Substitutions in a minibinder against a bacterial DUF6958 family protein

This site on a bacterial DUF6958 family protein posed a problem of mixed chemistry. Exposed aromatic rings lay among serines, threonines, open backbone groups and charged side chains, so a binder had to cover hydrophobic surface while replacing the hydrogen bonds that nearby polar groups would otherwise make with water.

Target sequence: MKHETVKVQCSTPTPGKKPTRILKWKYESISAAIIKILSARANSGVRFSELSGLVENLIGDEVMKELGSASWYTTTVKLDLEAKGIVQRVPGSSPQVIKLSDKASRGPQRAI

Starting 83-residue minibinder: QLTLTKKEIKDIKKVLKFFKKLAKLAKTDKKKFLKKFGKSGNSEEKYDMAKNINSDIAKDFLEMIKDGGDEKVKKDFIDFFLN

A model of the two together, with the target as the first chain:
Amino acid sequence: MKHETVKVQCSTPTPGKKPTRILKWKYESISAAIIKILSARANSGVRFSELSGLVENLIGDEVMKELGSASWYTTTVKLDLEAKGIVQRVPGSSPQVIKLSDKASRGPQRAI
Amino acid sequence: QLTLTKKEIKDIKKVLKFFKKLAKLAKTDKKKFLKKFGKSGNSEEKYDMAKNINSDIAKDFLEMIKDGGDEKVKKDFIDFFLN
């Protein structure tokens, strides 16, 4: 398998906090899944509490078996994507709804 | 006005207590942490996660418990470290 031992750093949005390090293949699998899910939802976003279940369904049982926790890794990677400005909370949402960041949008969302 | 149910309060307290236990042990004794939590694999990632839990992480976990509420999500957080 191509599960390398290489690790990547996952930051959180609040500055000055120590990052968590996870295996690169876990980061890549989870971040791709999050981005695919959010891309399908455009500006409506996804309730954060539902995200890990959607990720679990997308990556499948075999990856889940090696991953160990959908909730833990989804939260870890989601926070890193927020720190990088790729994902954001829908302003004012409570409970939290997340979407792809406005500045990360694939293109002009203006009057098409 | 919104009030949390007795079950929701209990679940939040359980998760917070678990996080404190993980963080305390990870910060004070890595060998003991790995002996207690490292048997099922992912041991270095479990250690790193426990050592670096911060308020952003805790807030999102608590929000997931409050909003989603089901036992599967709560078990997933805890069972990852125990299994």

All structures and effects described here came from computation, with nothing measured by experiment. Each mutant was made from, and compared with, the best design up to that point, called the incumbent.

1. M64L/F77S ranked higher than the starting design and became the incumbent. In binder helix 4, leucine kept methionine's contacts with target F48 and S49. In helix 5, position 77 exchanged ring packing against target S71 and W72 for a backbone hydrogen bond to W72. Binder I57 also reached that tryptophan, while binder E63 lost its salt bridge to target R89. Removing the ring may have eased packing, but neither substitution was tested alone.

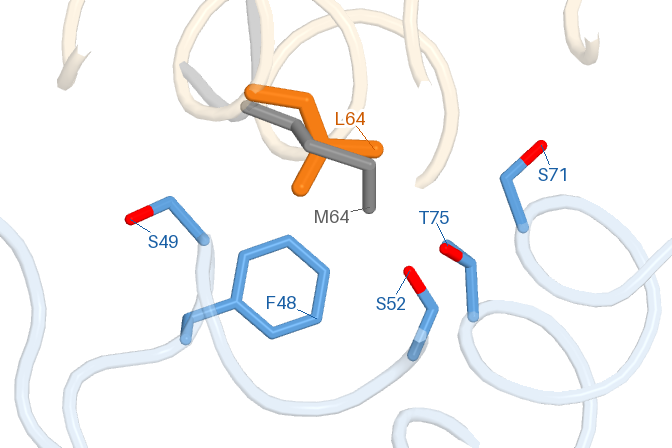
M64L beside target F48 and S49, with the old side chain gray, the new one orange and target residues blue. Dashes in these pictures mark polar contacts in a single prediction; the text follows the consensus of the predictions, so the two can differ.

2. I57M/F61Q, both in binder helix 4, ranked lower. Methionine still met target W72 and L79 but traded T12 for T20. Glutamine hydrogen-bonded to target T75 and lost the contact with S71. The new bond probably did not repay the loss of an aromatic face beside the tryptophan, although methionine may have contributed.

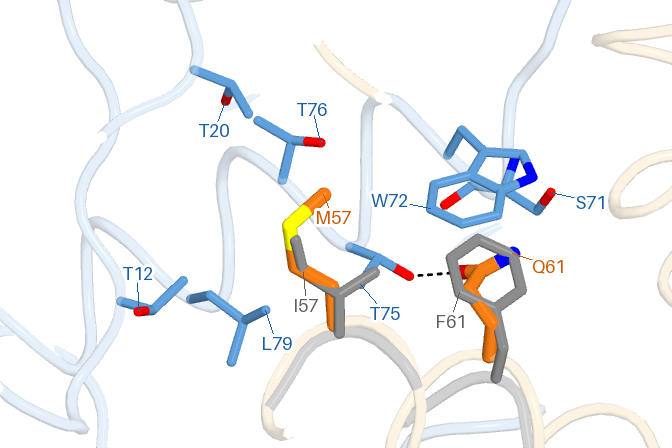
I57M/F61Q among target T12, T20, W72, T75 and L79.

3. D76N/F81L greatly underperformed in silico. In binder helix 5, D76 had hydrogen-bonded to target S69 and S71, including the S71 backbone, and F81 had rested against target W72. Neither replacement held a lasting contact. A carboxylate suits such a cluster of hydrogen-bond donors, and a neutral amide was presumably a poorer partner.

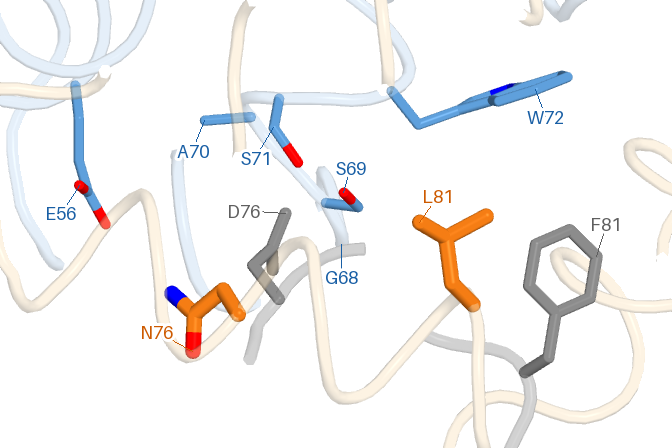
D76N/F81L near target S69, S71 and W72.

4. With E44L/D48N, in binder helix 3, predicted binding was reduced. Position 44 only grazed target K7, before and after. Binder D48 had engaged target R21 through a salt bridge and a hydrogen bond to its backbone, and asparagine kept neither, making the lost charge at 48 the likelier cause.

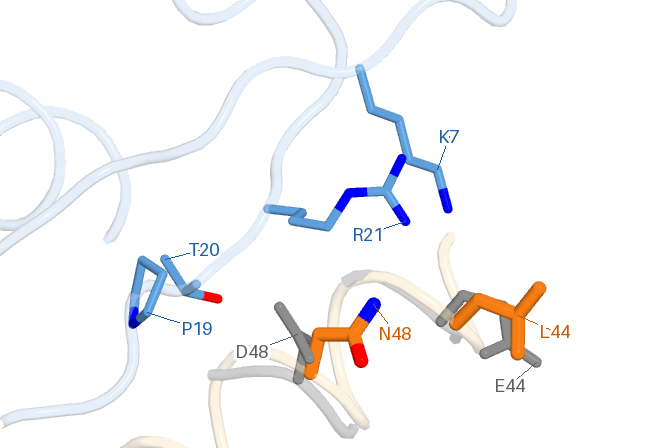
E44L/D48N with target K7, T20 and R21.

5. N52Q/D67Q ranked far lower. In binder helix 3, the longer amide lay along target K18, P19 and T20 but missed asparagine's hydrogen bond to the P19 backbone. In helix 4, Q67 gave up aspartate's salt bridge to target R47 and hydrogen bond to S49. Polarity alone seemed insufficient without matching reach and charge.

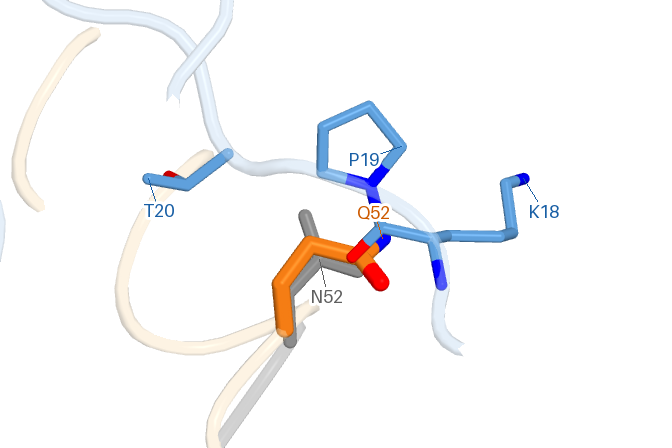
N52Q alongside target K18, P19 and T20.

6. E45V/D67A was predicted to be severely damaging, and the binder could not be placed reliably. E45, in binder helix 3, had bridged to target K26 and hydrogen-bonded to Y73 and the L23 backbone, while binder D67 had held target R47 and S49. Valine and alanine cannot supply these bonds, so separate polar anchors were probably lost together.

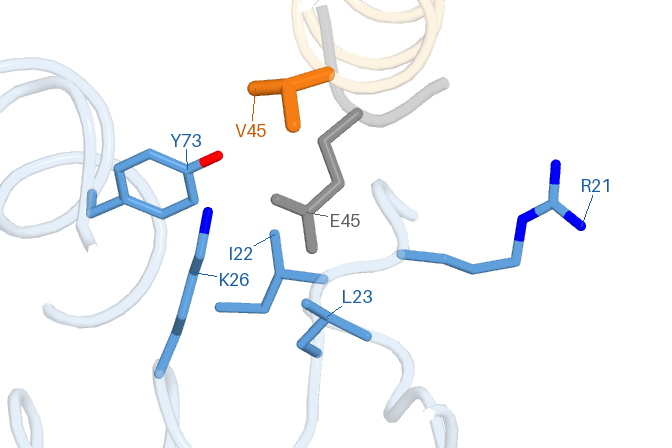
E45V laid onto the incumbent's pose, near target I22, L23, K26 and Y73.

7. N52T/F81I sharply reduced predicted binding. Threonine hydrogen-bonded to target T20 instead of the P19 backbone, and binder D48 lost its bond to the target R21 backbone. Isoleucine failed to keep phenylalanine's contact with target W72. Either the altered hold on the backbone or the thinner cover over the tryptophan could have been responsible.

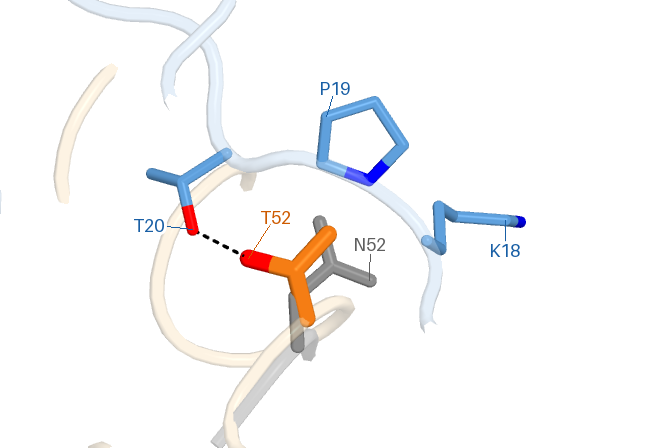
N52T next to target K18, P19 and T20.

8. E45Y/F80L ranked far below the incumbent and gave no trustworthy model of the complex. Tyrosine put a bulky neutral ring where glutamate had paired with target K26. Leucine replaced a ring in binder helix 5 that had spanned target G68, S69, W72 and Y73. Both were plausible losses, but the new contacts were unknown.

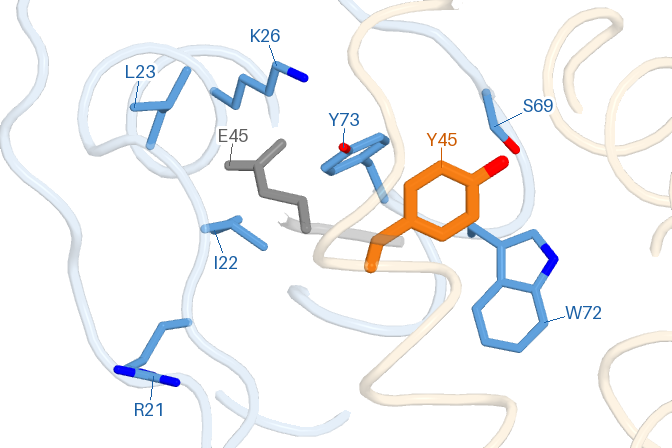
E45Y superimposed on the incumbent's pose, with target L23, K26 and Y73.

9. D48N/F61A underperformed by a wide margin in silico. Asparagine again failed to hold target R21, and alanine lost the ring's contacts with target S71, W72 and T75. Binder F19 and S77 also let go of target W72, suggesting that the disturbance spread beyond the substituted positions.

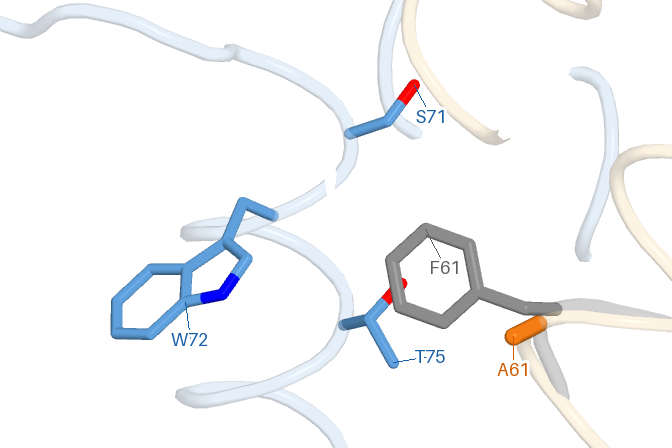
F61A facing target S71, W72 and T75.

10. L64Q/I65V, in binder helix 4, improved predicted binding, and both substitutions joined F77S in the new incumbent. Glutamine stayed against target F48, left S49 and added a hydrogen bond to T75, while binder E63 regained its salt bridge to target R89. Position 65 had no persistent target contact either way. An amide plausibly suited this border between a ring and a hydroxyl, though an indirect effect of valine could not be excluded.

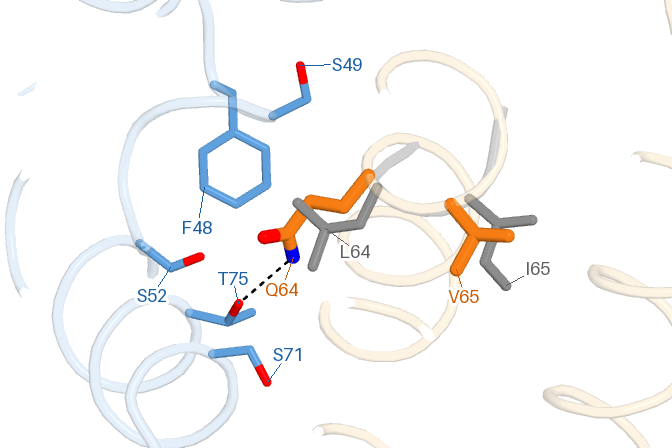
L64Q/I65V with target F48, S49 and T75.

11. For K72E/F81L, predicted binding was greatly reduced. The charge reversal in binder helix 5 removed the salt bridge to target E56. Leucine at 81 did touch target W72 this time, so the broken ion pair was the more visible explanation, but a smaller contact area on the tryptophan may also have mattered.

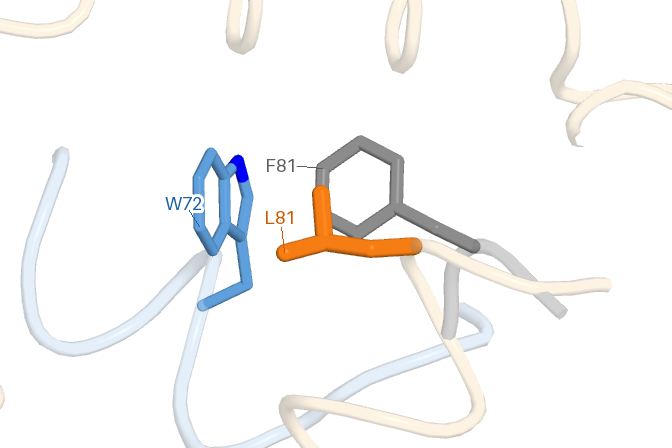
F81L beside target W72.

12. N52L/F80W was predicted to be highly damaging, and no dependable binding arrangement emerged. Leucine's side chain could not replace asparagine's hydrogen bond to the target P19 backbone. Tryptophan may have been too large for phenylalanine's place against target G68, S69, W72 and Y73.

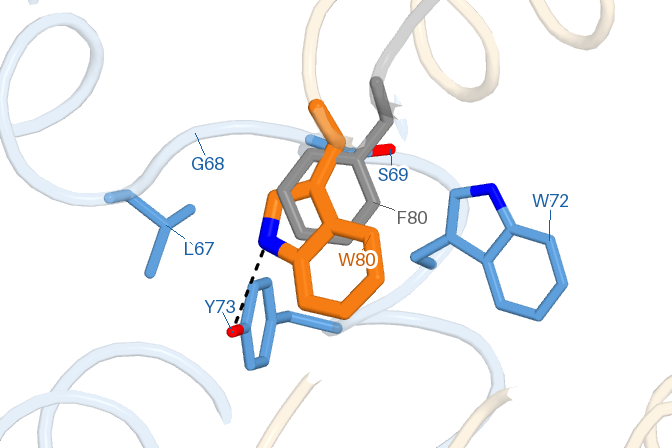
F80W overlaid on the incumbent's pose, near target G68, S69, W72 and Y73.

13. F61Q/D76E underperformed in silico. Glutamine hydrogen-bonded to target S71 and T75, but binder M49 and I53 came away from target W72. Glutamate preserved aspartate's bonds to target S69 and S71 while bringing its charge close to target E56. Looser packing and repulsion were both possible costs.

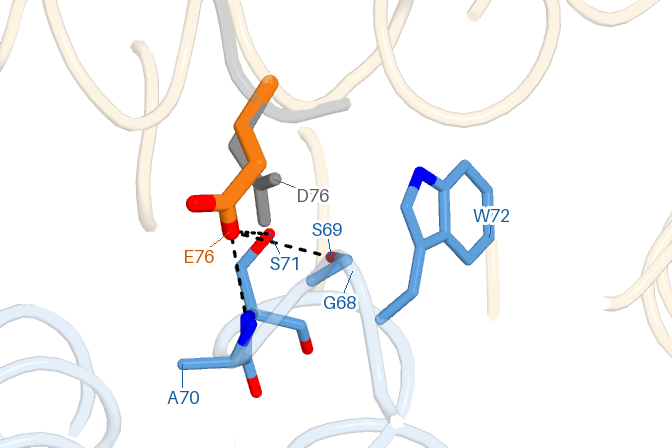
D76E near target S69, A70 and S71.

14. I57M/S77L ranked below the incumbent. Methionine kept target L79 and gained T20 but lost T12 and W72, and binder E63 lost its bridge to target R89. Leucine at 77 retained the backbone hydrogen bond and added packing against target S71 and W72. Any benefit from that bulk apparently fell short of the losses.

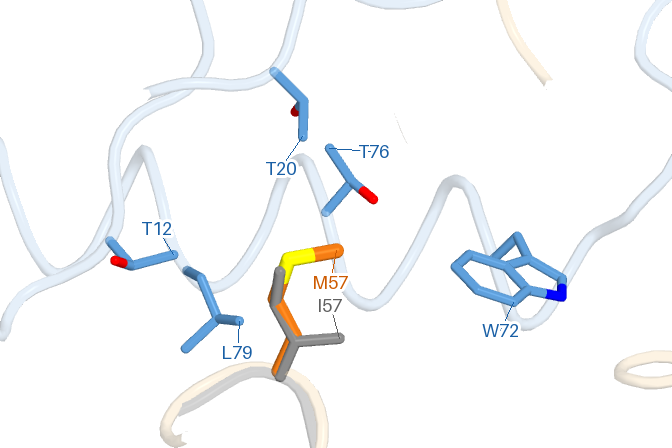
I57M among target T12, T20, W72 and L79.

15. G41I/F61Q reduced predicted binding. Isoleucine, replacing a binder loop glycine with no stable target partner, merely brushed target E66. Q61 again bonded to target S71 and T75, and binder M49 again lost target W72. The recurrence suggested that phenylalanine helped organize the hydrophobic cluster, though F61Q never appeared alone.

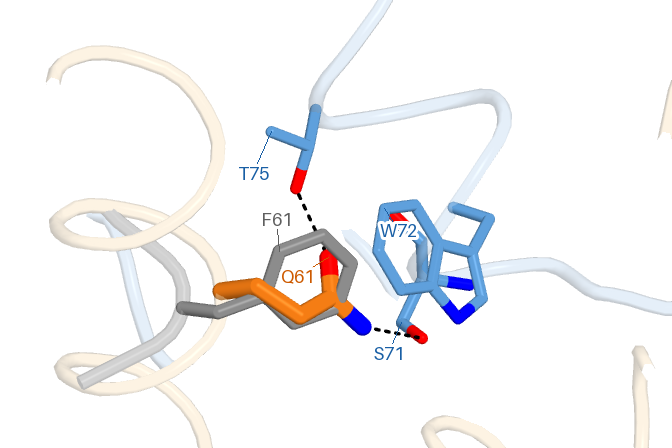
F61Q with target S71, W72 and T75.

16. D67Y/F80G was predicted to be damaging, and the binder shifted on the target. Tyrosine touched target P95 and made a backbone hydrogen bond to S49 but forfeited the R47 salt bridge. Glycine only skimmed target S69 and S71, leaving the aromatic contacts of binder F80 unreplaced. Binder F19 and N42 lost target W72 and K26, respectively, perhaps because of the shift.

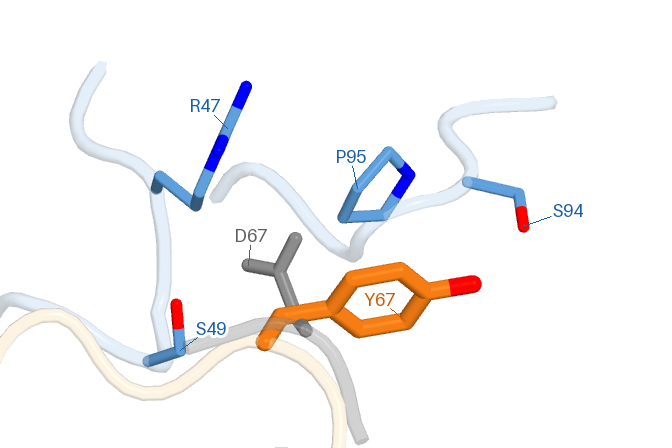
D67Y beside target R47, S49 and P95.

17. S43G/I57M ranked much lower. Position 43, in binder helix 3, did not engage the target with either residue. Methionine kept target W72 and L79 but again lost T12, and the bridge from binder E63 to target R89 disappeared. These changes hardly explained so large a drop; glycine may have destabilized the helix.

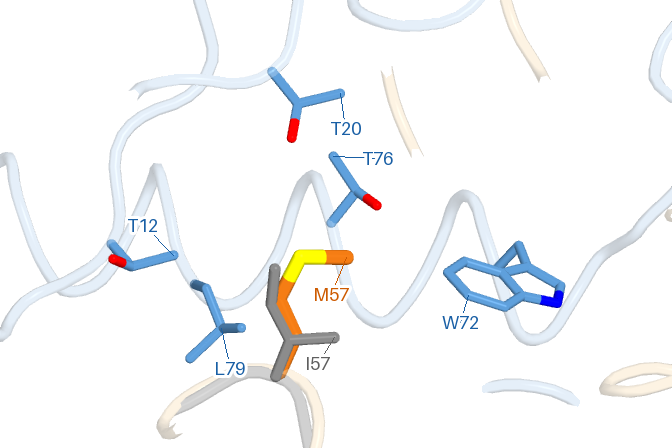
I57M near target T12, W72 and L79.

The best design overall was mutant 10, which carried M64Q/I65V/F77S relative to the start. It ranked far higher than the starting design, and its interface was predicted with confidence.

Final sequence: QLTLTKKEIKDIKKVLKFFKKLAKLAKTDKKKFLKKFGKSGNSEEKYDMAKNINSDIAKDFLEQVKDGGDEKVKKDSIDFFLN

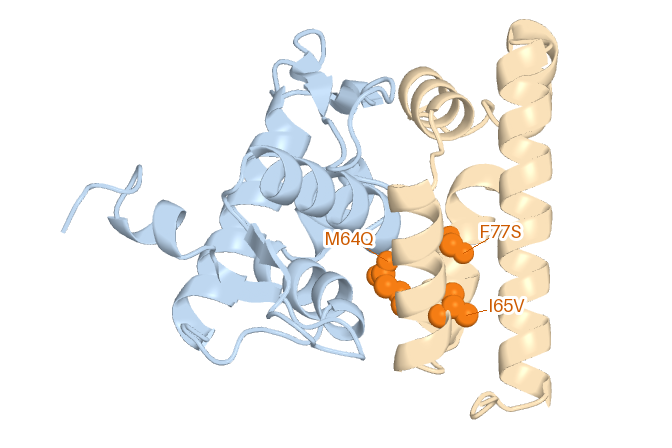
The final complex, with the target pale blue, the binder pale orange and the M64Q/I65V/F77S side chains as orange spheres.

Taken together, and allowing that substitutions always came in pairs, the predictions favored a hydrophobic collar around target W72, built from binder F19, M49, I53, I57, F61, F80 and F81. Phenylalanine was preferred at 61, 80 and 81, and isoleucine over methionine at 57. At the margin, they favored a small serine at binder 77 and a glutamine at 64 that reached target T75.

Around the collar, they favored polar side chains of matched length and charge: binder E45 for target K26 and Y73, D48 and N52 for the target backbone at R21 and P19, D67 for target R47 and S49, K72 for target E56, and D76 for target S69 and S71. The changes to avoid, by these predictions, were neutralizing, reversing or resizing those anchors, and trading the collar's rings for smaller, larger or polar side chains, even where a new hydrogen bond resulted.